Substitutions in a minibinder against a 6-pyruvoyl tetrahydropterin synthase family protein

The target is a 6-pyruvoyl tetrahydropterin synthase family protein from Streptomycetaceae.

Target sequence: MRYTVQKKIGPISAMHAINSLPEGHECRNLHGHNLYVDLTLGADKLTEPGFVIDFNDLAPVETYLRSWSRMESLGELFPDGRDATVEHLAEHVADWYATNIAPTAPSCQLLSVTVHETDTCSATYTTTAGLEATR

Starting minibinder sequence: GRREAAEEAIRRFKEIMGDDIEEAYAYVYEDYIYFEFYRNGRLKFFALYADDMSDEEIYSLALRRLLAFA

This is the structural model for those sequences.
């Protein structure tokens, strides 16, 4: 993609537990993190006045992520029983974007989602468009 | 309002934690309430997006989060 932009959203103060970890592991129990979510978007052509996307059009995903702060556990996002790891959260956000934002933002594509669990620990989900752009 | 509920959660948190917690504060912004405190010399914080919450809901959730992030 010729142009890329990034929007960082947070802090999203949310709770999770990684239930598949062994007893005694600190992260097995319900605990909180201040998450930051990076959306990386790309386009080959800019809109007027020269945007990949108007960042205000990302407000619905920002509102959605803010709602995580009220959830008892982010495990609620995974009724299939997967743990709410930052890897799974990144993929979930990409799926949410594809369903709720992409139909109204046809001029750009989401390339990746990065979920920062701490200052030093993060996970990235790369979309199909993102994989194509790095080749 | 929101400020009073957040401050009451801070007061209750400090009662529960005693000397383990110092310098606990709540800052009310347009979109969210930011909480911070120190424990063992380390800053802890969280943000609560509370636009549609009652004062009682704010108090209850804030206190649960303060205890969980401590």
């Amino acid at each position: 993609m010729r142009y890329t932009v990034q929007k960082k959203i947070g802090p999203i103060s949310a709770m999770h537990a990684i239930n598949s970890l062994p007893e005694g592991h600190e992260c097995r129990n319900l605990h909180g993190h201040n998450l930051y979510v990076d959306l990386t978007l790309g386009a080959d052509k800019l809109t007027e006045p020269g945007f990949v996307i108007d960042f205000n059009d990302l407000a619905p995903v920002e509102t959605y992520l803010r709602s995580w702060s009220r959830m008892e556990s982010l495990g609620e996002l995974f009724p299939d029983g997967r743990d709410a790891t930052v890897e799974h959260l990144a993929e979930h956000v990409a799926d949410w974007y594809a369903t709720n934002i992409a139909p109204t933002a046809p001029s750009c594509q989401l390339l990746s989602v990065t979920v920062h669990e701490t200052d030093t620990c993060s996970a990235t989900y790369t979309t199909t468009a993102g994989l194509e752009a790095t080749r | 309002g929101r400020r009073e509920a957040a401050e009451e959660a801070i007061r209750r948190f400090k009662e529960i934690m005693g000397d383990d917690i110092e310098e606990a504060y709540a800052y009310v912004y347009e979109d969210y309430i930011y909480f911070e405190f120190y424990r063992n010399g380390r800053l802890k914080f969280f943000a609560l997006y509370a636009d549609d919450m009652s004062d009682e809901e704010i108090y209850s959730l804030a206190l649960r989060r303060l205890l969980a992030f401590a």

Every structure and every effect on binding described here is predicted by computation, not measured.

1. Problem: Binder Asp52, in a loop, forms a salt bridge with target Arg70. What does Asp52→Pro do? Solution: The variant is predicted to bind more weakly, and the starting design remains the running best. Its placement on the target is uncertain, so any explanation is tentative, but proline's rigid ring may restrict the loop.

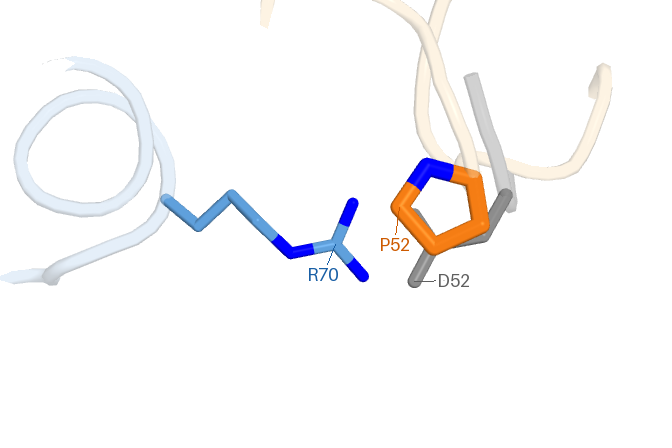
Binder Asp52→Pro, with the old side chain in gray, the new one in orange and target Arg70 in blue. These views use one predicted model apiece and draw its polar contacts as dashes; the text goes by what most predictions agree on, which may be fewer bonds.

2. Problem: Ala68, in the binder's second helix, rests against target Met15. How does the larger side chain of Ala68→Leu fare? Solution: Predicted affinity is about the same, and alanine stays. Leucine touches target Leu30 as well as Met15, but the added contact brings no clear benefit.

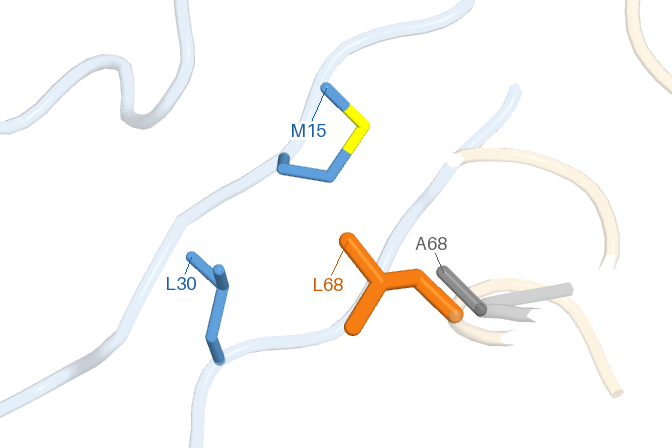
Binder Ala68→Leu beside target Met15 and Leu30.

3. Problem: Ala47, on the binder's third strand, makes a backbone hydrogen bond to target Ser13. What follows from Ala47→Val? Solution: This variant is predicted to bind much more tightly and becomes the running best. Valine keeps the hydrogen bond and reaches target Pro11. Its branched, nonpolar side chain probably suits both the strand and the proline ring.

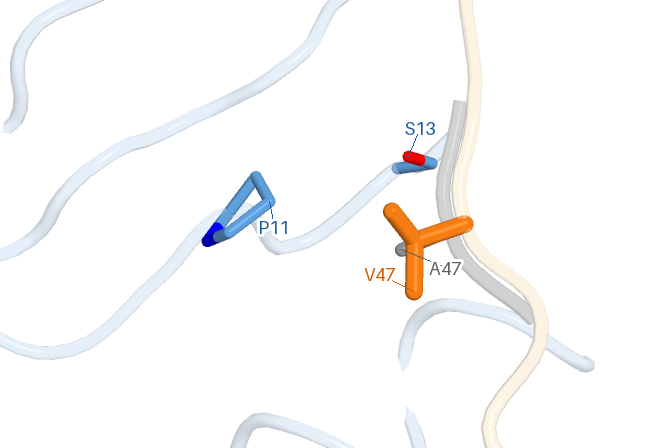
Binder Ala47→Val beside target Pro11 and Ser13.

4. Problem: On the same strand, binder Tyr49 hydrogen-bonds to the backbone of target Pro11, lies against target Arg66 and makes a backbone hydrogen bond to target Arg70. What happens with Tyr49→His? Solution: Predicted affinity is far lower, so tyrosine stays. Histidine still meets target Arg66, but the Pro11 bond disappears and the backbone bond shifts to target Ser69, which loses its bond with binder Arg65. The shorter ring probably cannot span the distance that tyrosine does.

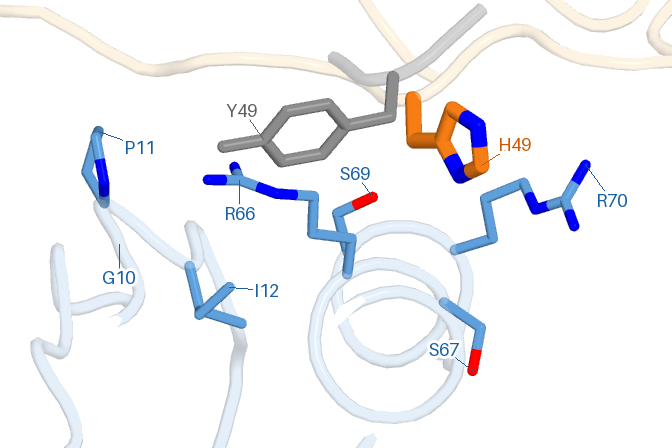
Binder Tyr49→His among target residues including Pro11, Arg66, Ser69 and Arg70.

5. Problem: Leu61, in the binder's second helix, leans on target Arg70. What is the effect of Leu61→Trp? Solution: The substitution is computed to be unfavorable and is dropped. Tryptophan contacts target Arg70 and Glu72, and binder Asp31 gains a salt bridge with target Arg66. These gains do not explain the result, though the bulky ring may fit awkwardly.

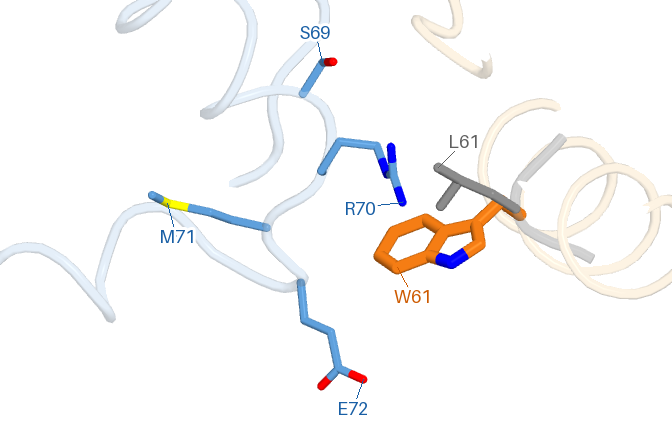
Binder Leu61→Trp near target Ser69, Arg70, Met71 and Glu72.

6. Problem: Binder Ala50, in a loop, only grazes target Arg70, while binder Leu61 sits against it. What do Ala50→Val and Leu61→Thr do together? Solution: They give a poorer predicted binder, and neither is kept. Neither new residue holds a lasting target contact. Binder Val47 also loses target Pro11, and binder Tyr49 loses its backbone bond to target Arg70. Threonine may be too short and polar here, but the two effects cannot be separated.

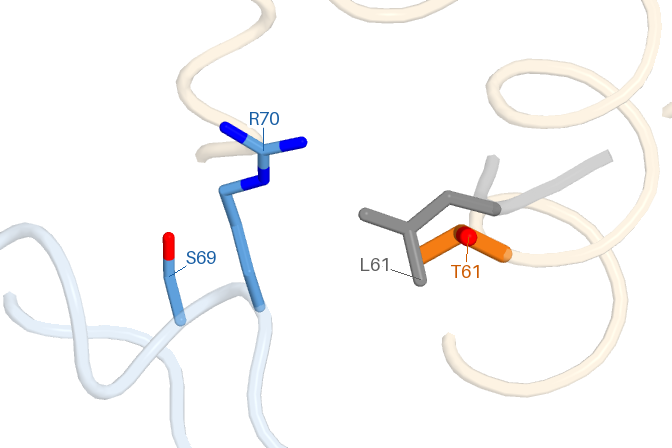
Binder Leu61→Thr near target Ser69 and Arg70.

7. Problem: Phe45, on the binder's third strand, covers target Pro11 and Asn34 and makes a backbone hydrogen bond to the latter. How does Phe45→His compare? Solution: It is inferior by the score, leaving the running best unchanged. Histidine adds a hydrogen bond to target Asn34 but gives up the packing, and binder Phe69 loses target Ser13. A broad nonpolar surface seems to matter more here than another polar bond.

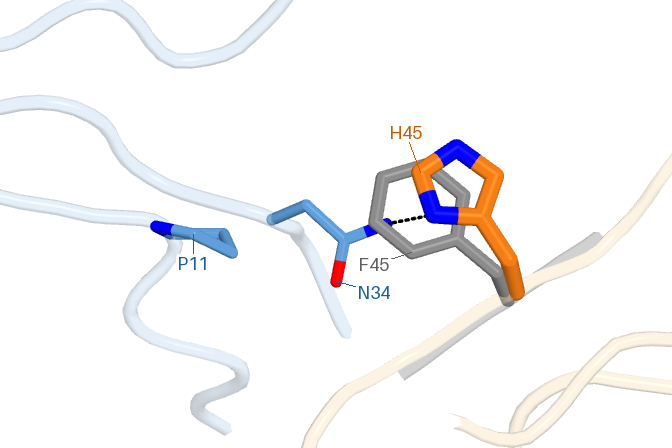
Binder Phe45→His beside target Pro11 and Asn34.

8. Problem: Next along the strand, binder Phe46 just brushes target Ser13 and Asn34. What comes of Phe46→Trp? Solution: Predicted affinity is lower, and phenylalanine is retained. Tryptophan settles against target Ser13, but binder Phe69 loses that residue and binder Val47 loses target Pro11, while polar contacts rearrange. The larger ring may make its contact at its neighbors' expense.

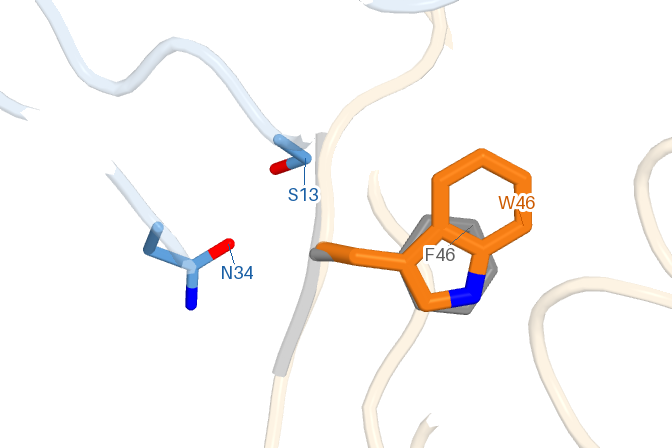
Binder Phe46→Trp beside target Ser13 and Asn34.

9. Problem: Arg64, in the binder's second helix, forms a salt bridge with target Glu72. Does Arg64→Lys change anything? Solution: Predicted binding is essentially unchanged, and arginine stays. Lysine forms the same bridge, suggesting that either positive side chain serves.

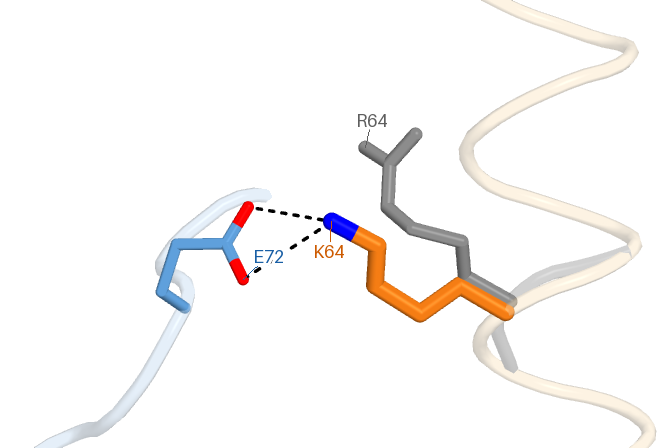
Binder Arg64→Lys with target Glu72.

10. Problem: Binder loop residue Asp52 pairs with the positive charge of target Arg70. What does the charge reversal Asp52→Lys do? Solution: It is computed to be roughly neutral and is not adopted. Lysine has no persistent target contact, so the salt bridge appears dispensable. Proline's earlier penalty therefore more likely reflects backbone geometry than lost charge.

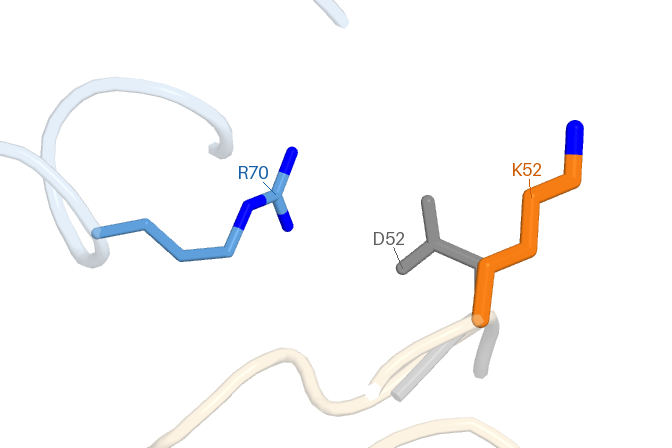
Binder Asp52→Lys with target Arg70.

11. Problem: Arg65, in the binder's second helix, lies against target Met15 and hydrogen-bonds to the backbone of target Ser69 and Met71. What results from Arg65→Leu? Solution: Predicted affinity is higher, and the substitution joins Val47 in the running best. Leucine keeps target Met15 without the hydrogen bonds. Binder Leu61, Arg64 and Ala68 gain packing against target Ser69, Glu72 and His31, respectively, although binder Phe45 loses target Pro11. A compact nonpolar partner for methionine may let the helix settle more snugly.

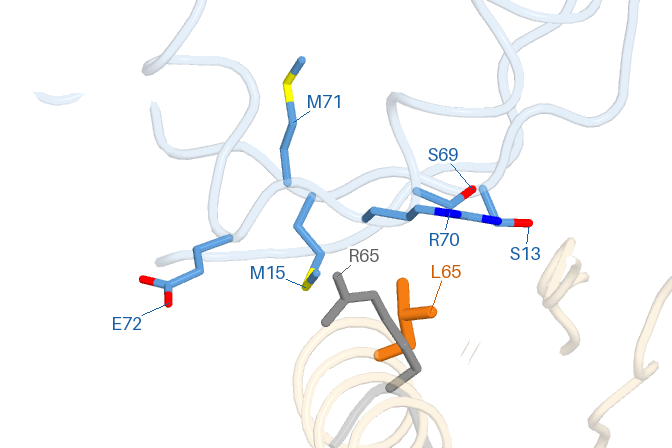
Binder Arg65→Leu among target residues including Met15, Ser69, Met71 and Glu72.

12. Problem: Binder Val47 touches target Pro11 and makes a backbone bond to target Ser13. How does Val47→Thr, similar in shape but more polar, perform? Solution: The variant is predicted to bind more weakly, so valine stays. The Ser13 bond survives, but target Pro11 loses both this packing and its hydrogen bond with binder Tyr49, and binder Leu61 leaves target Ser69. A hydroxyl probably suits this spot less well than a methyl group.

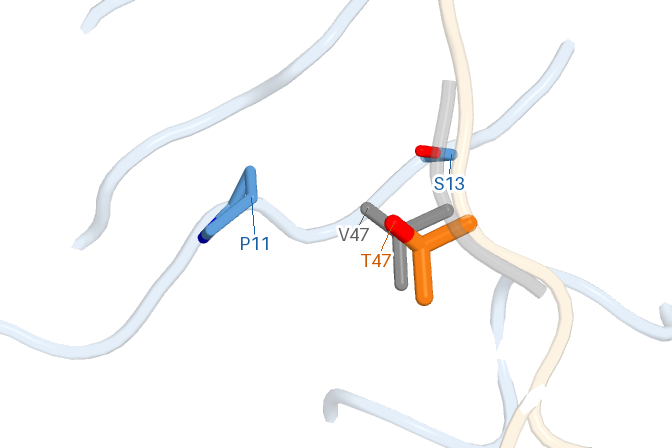
Binder Val47→Thr beside target Pro11 and Ser13.

13. Problem: Binder Phe45 now meets target Asn34 through packing and a backbone bond, while binder Ala50 lightly touches target Arg70. What do Phe45→Trp and Ala50→Val do together? Solution: The result is a better predicted binder, and both enter the running best. Tryptophan keeps the Asn34 contacts and regains target Pro11. Binder Val50 holds no stable target contact, and binder Leu61 loses target Ser69. The wider ring is a plausible contributor, but neither substitution is tested alone.

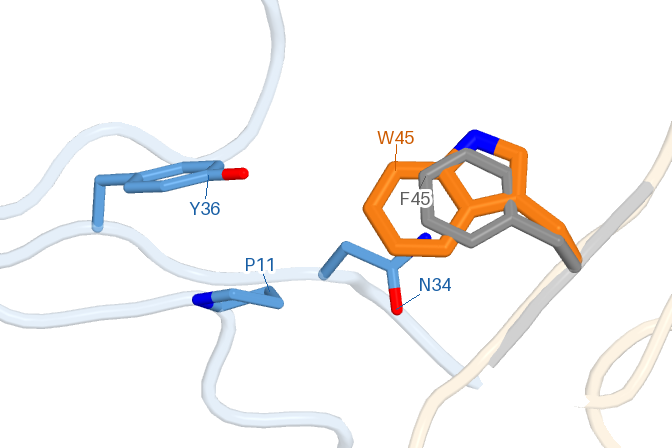
Binder Phe45→Trp near target Pro11, Asn34 and Tyr36.

14. Problem: Met17, in the binder's first helix, and Tyr32, on its second strand, have no regular target partners. What about Met17→Glu with Tyr32→Ser? Solution: The variant is comparable by the score, and neither substitution is carried forward. The new residues also make no lasting target contact, which probably explains the indifference.

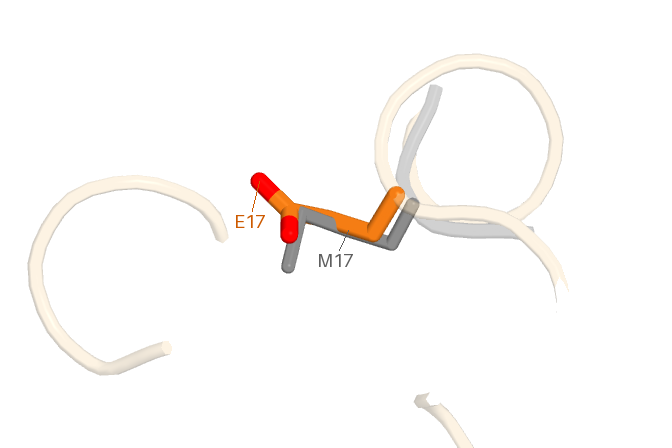
Binder Met17→Glu, with no target residue close enough to draw.

15. Problem: Binder Asp51, in a loop, makes a backbone hydrogen bond to target Arg70. What does the longer side chain of Asp51→Glu do? Solution: Predicted affinity holds about level, and aspartate stays. The bond persists, as one might expect of a backbone contact. Binder Arg64 gains a salt bridge with target Glu72, without evident benefit.

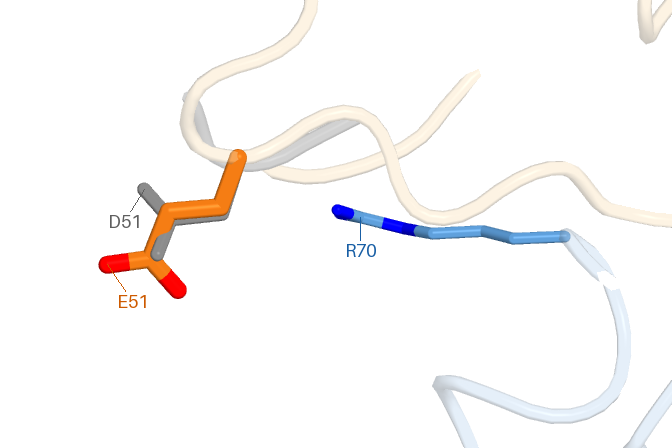
Binder Asp51→Glu with target Arg70.

16. Problem: Binder Val47 contacts target Pro11 and Ser13, and Phe69, in the binder's second helix, nestles against target Ser13, Gly32, His33 and Asn34. What follows from Val47→Thr with Phe69→Ala? Solution: The pair is computed to be strongly unfavorable and is discarded. Threonine keeps valine's contacts this time, but binder Tyr49 again loses its bond to target Pro11, and alanine has no steady hold on the target. Threonine alone carries a smaller penalty in an earlier design, so removing the ring probably adds to the loss.

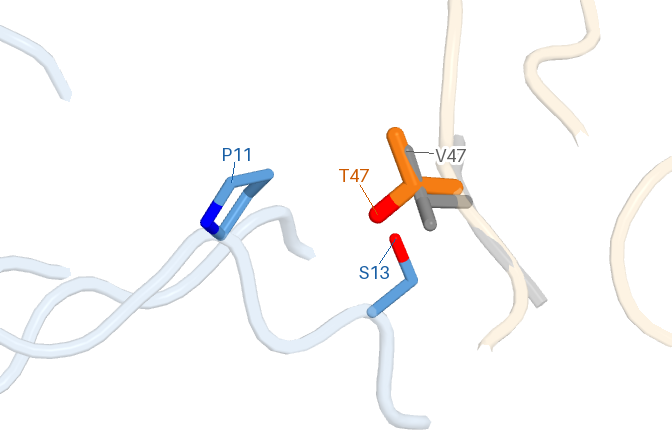
Binder Val47→Thr with target Pro11 and Ser13.

17. Problem: Binder Phe69 lies across target Ser13, Gly32, His33 and Asn34, a largely polar group. How does Phe69→Gln fare there? Solution: It gives a far poorer predicted binder, and the running best stands. Glutamine hydrogen-bonds to target Asn34 but packs only against target Gly32. Polar as these residues are, they apparently offer a surface better matched by a flat ring than by a flexible amide.

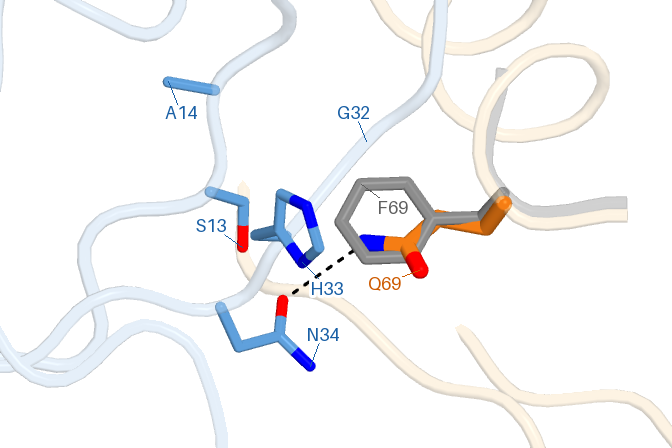
Binder Phe69→Gln near target Ser13, Ala14, Gly32, His33 and Asn34.

18. Problem: Leu67, in the binder's second helix, makes no consistent target contact. What does Leu67→Phe do? Solution: Predicted binding is much the same, and leucine stays. Phenylalanine finds no target partner either, so the added bulk probably falls outside the interface.

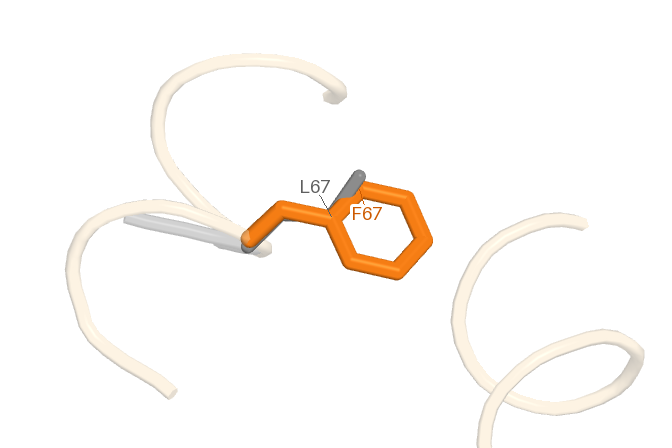
Binder Leu67→Phe, with no target residue near enough to show.

The best design overall is variant 13, which carries Phe45→Trp, Ala47→Val, Ala50→Val and Arg65→Leu. It is predicted to bind much more tightly than the starting design, and its interface is modelled with confidence.

Final sequence: GRREAAEEAIRRFKEIMGDDIEEAYAYVYEDYIYFEFYRNGRLKWFVLYVDDMSDEEIYSLALRLLLAFA

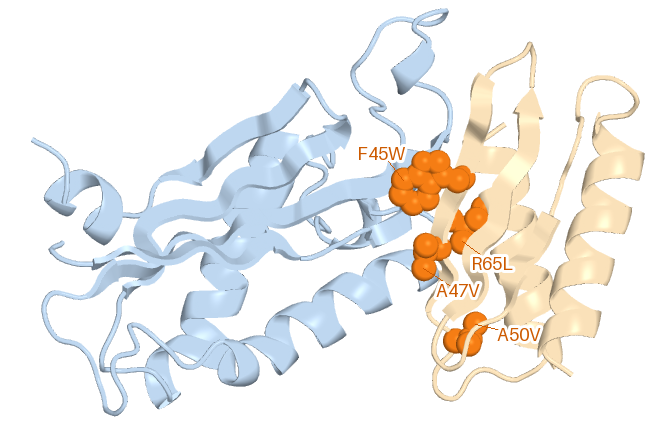
The final complex, with the target in pale blue, the binder in pale orange and the side chains that differ from the start as orange spheres.

What does this target want from a binder? The predictions favor a strand and a helix that present well-fitted nonpolar and aromatic side chains. On the binder's strand, they favor a large aromatic ring at position 45 over target Pro11 and Asn34, valine at 47 against target Pro11, and tyrosine at 49 spanning target Pro11 and Arg66. Backbone hydrogen bonds to target Ser13, Asn34 and Arg70 accompany this packing. On the binder's helix, they favor leucine at 61 against target Arg70, leucine at 65 against target Met15, and phenylalanine at 69 across target Ser13 and Gly32 to Asn34. Either arginine or lysine serves at binder position 64, and the charge at 52 matters little.

The predictions argue most strongly against histidine in place of binder Tyr49 and against losing the ring of binder Phe69. They also disfavor the polar replacements tried at binder positions 45 and 47, tryptophan at 46 or 61, and proline at 52. Where a substitution trades aromatic packing for a new hydrogen bond, predicted affinity falls.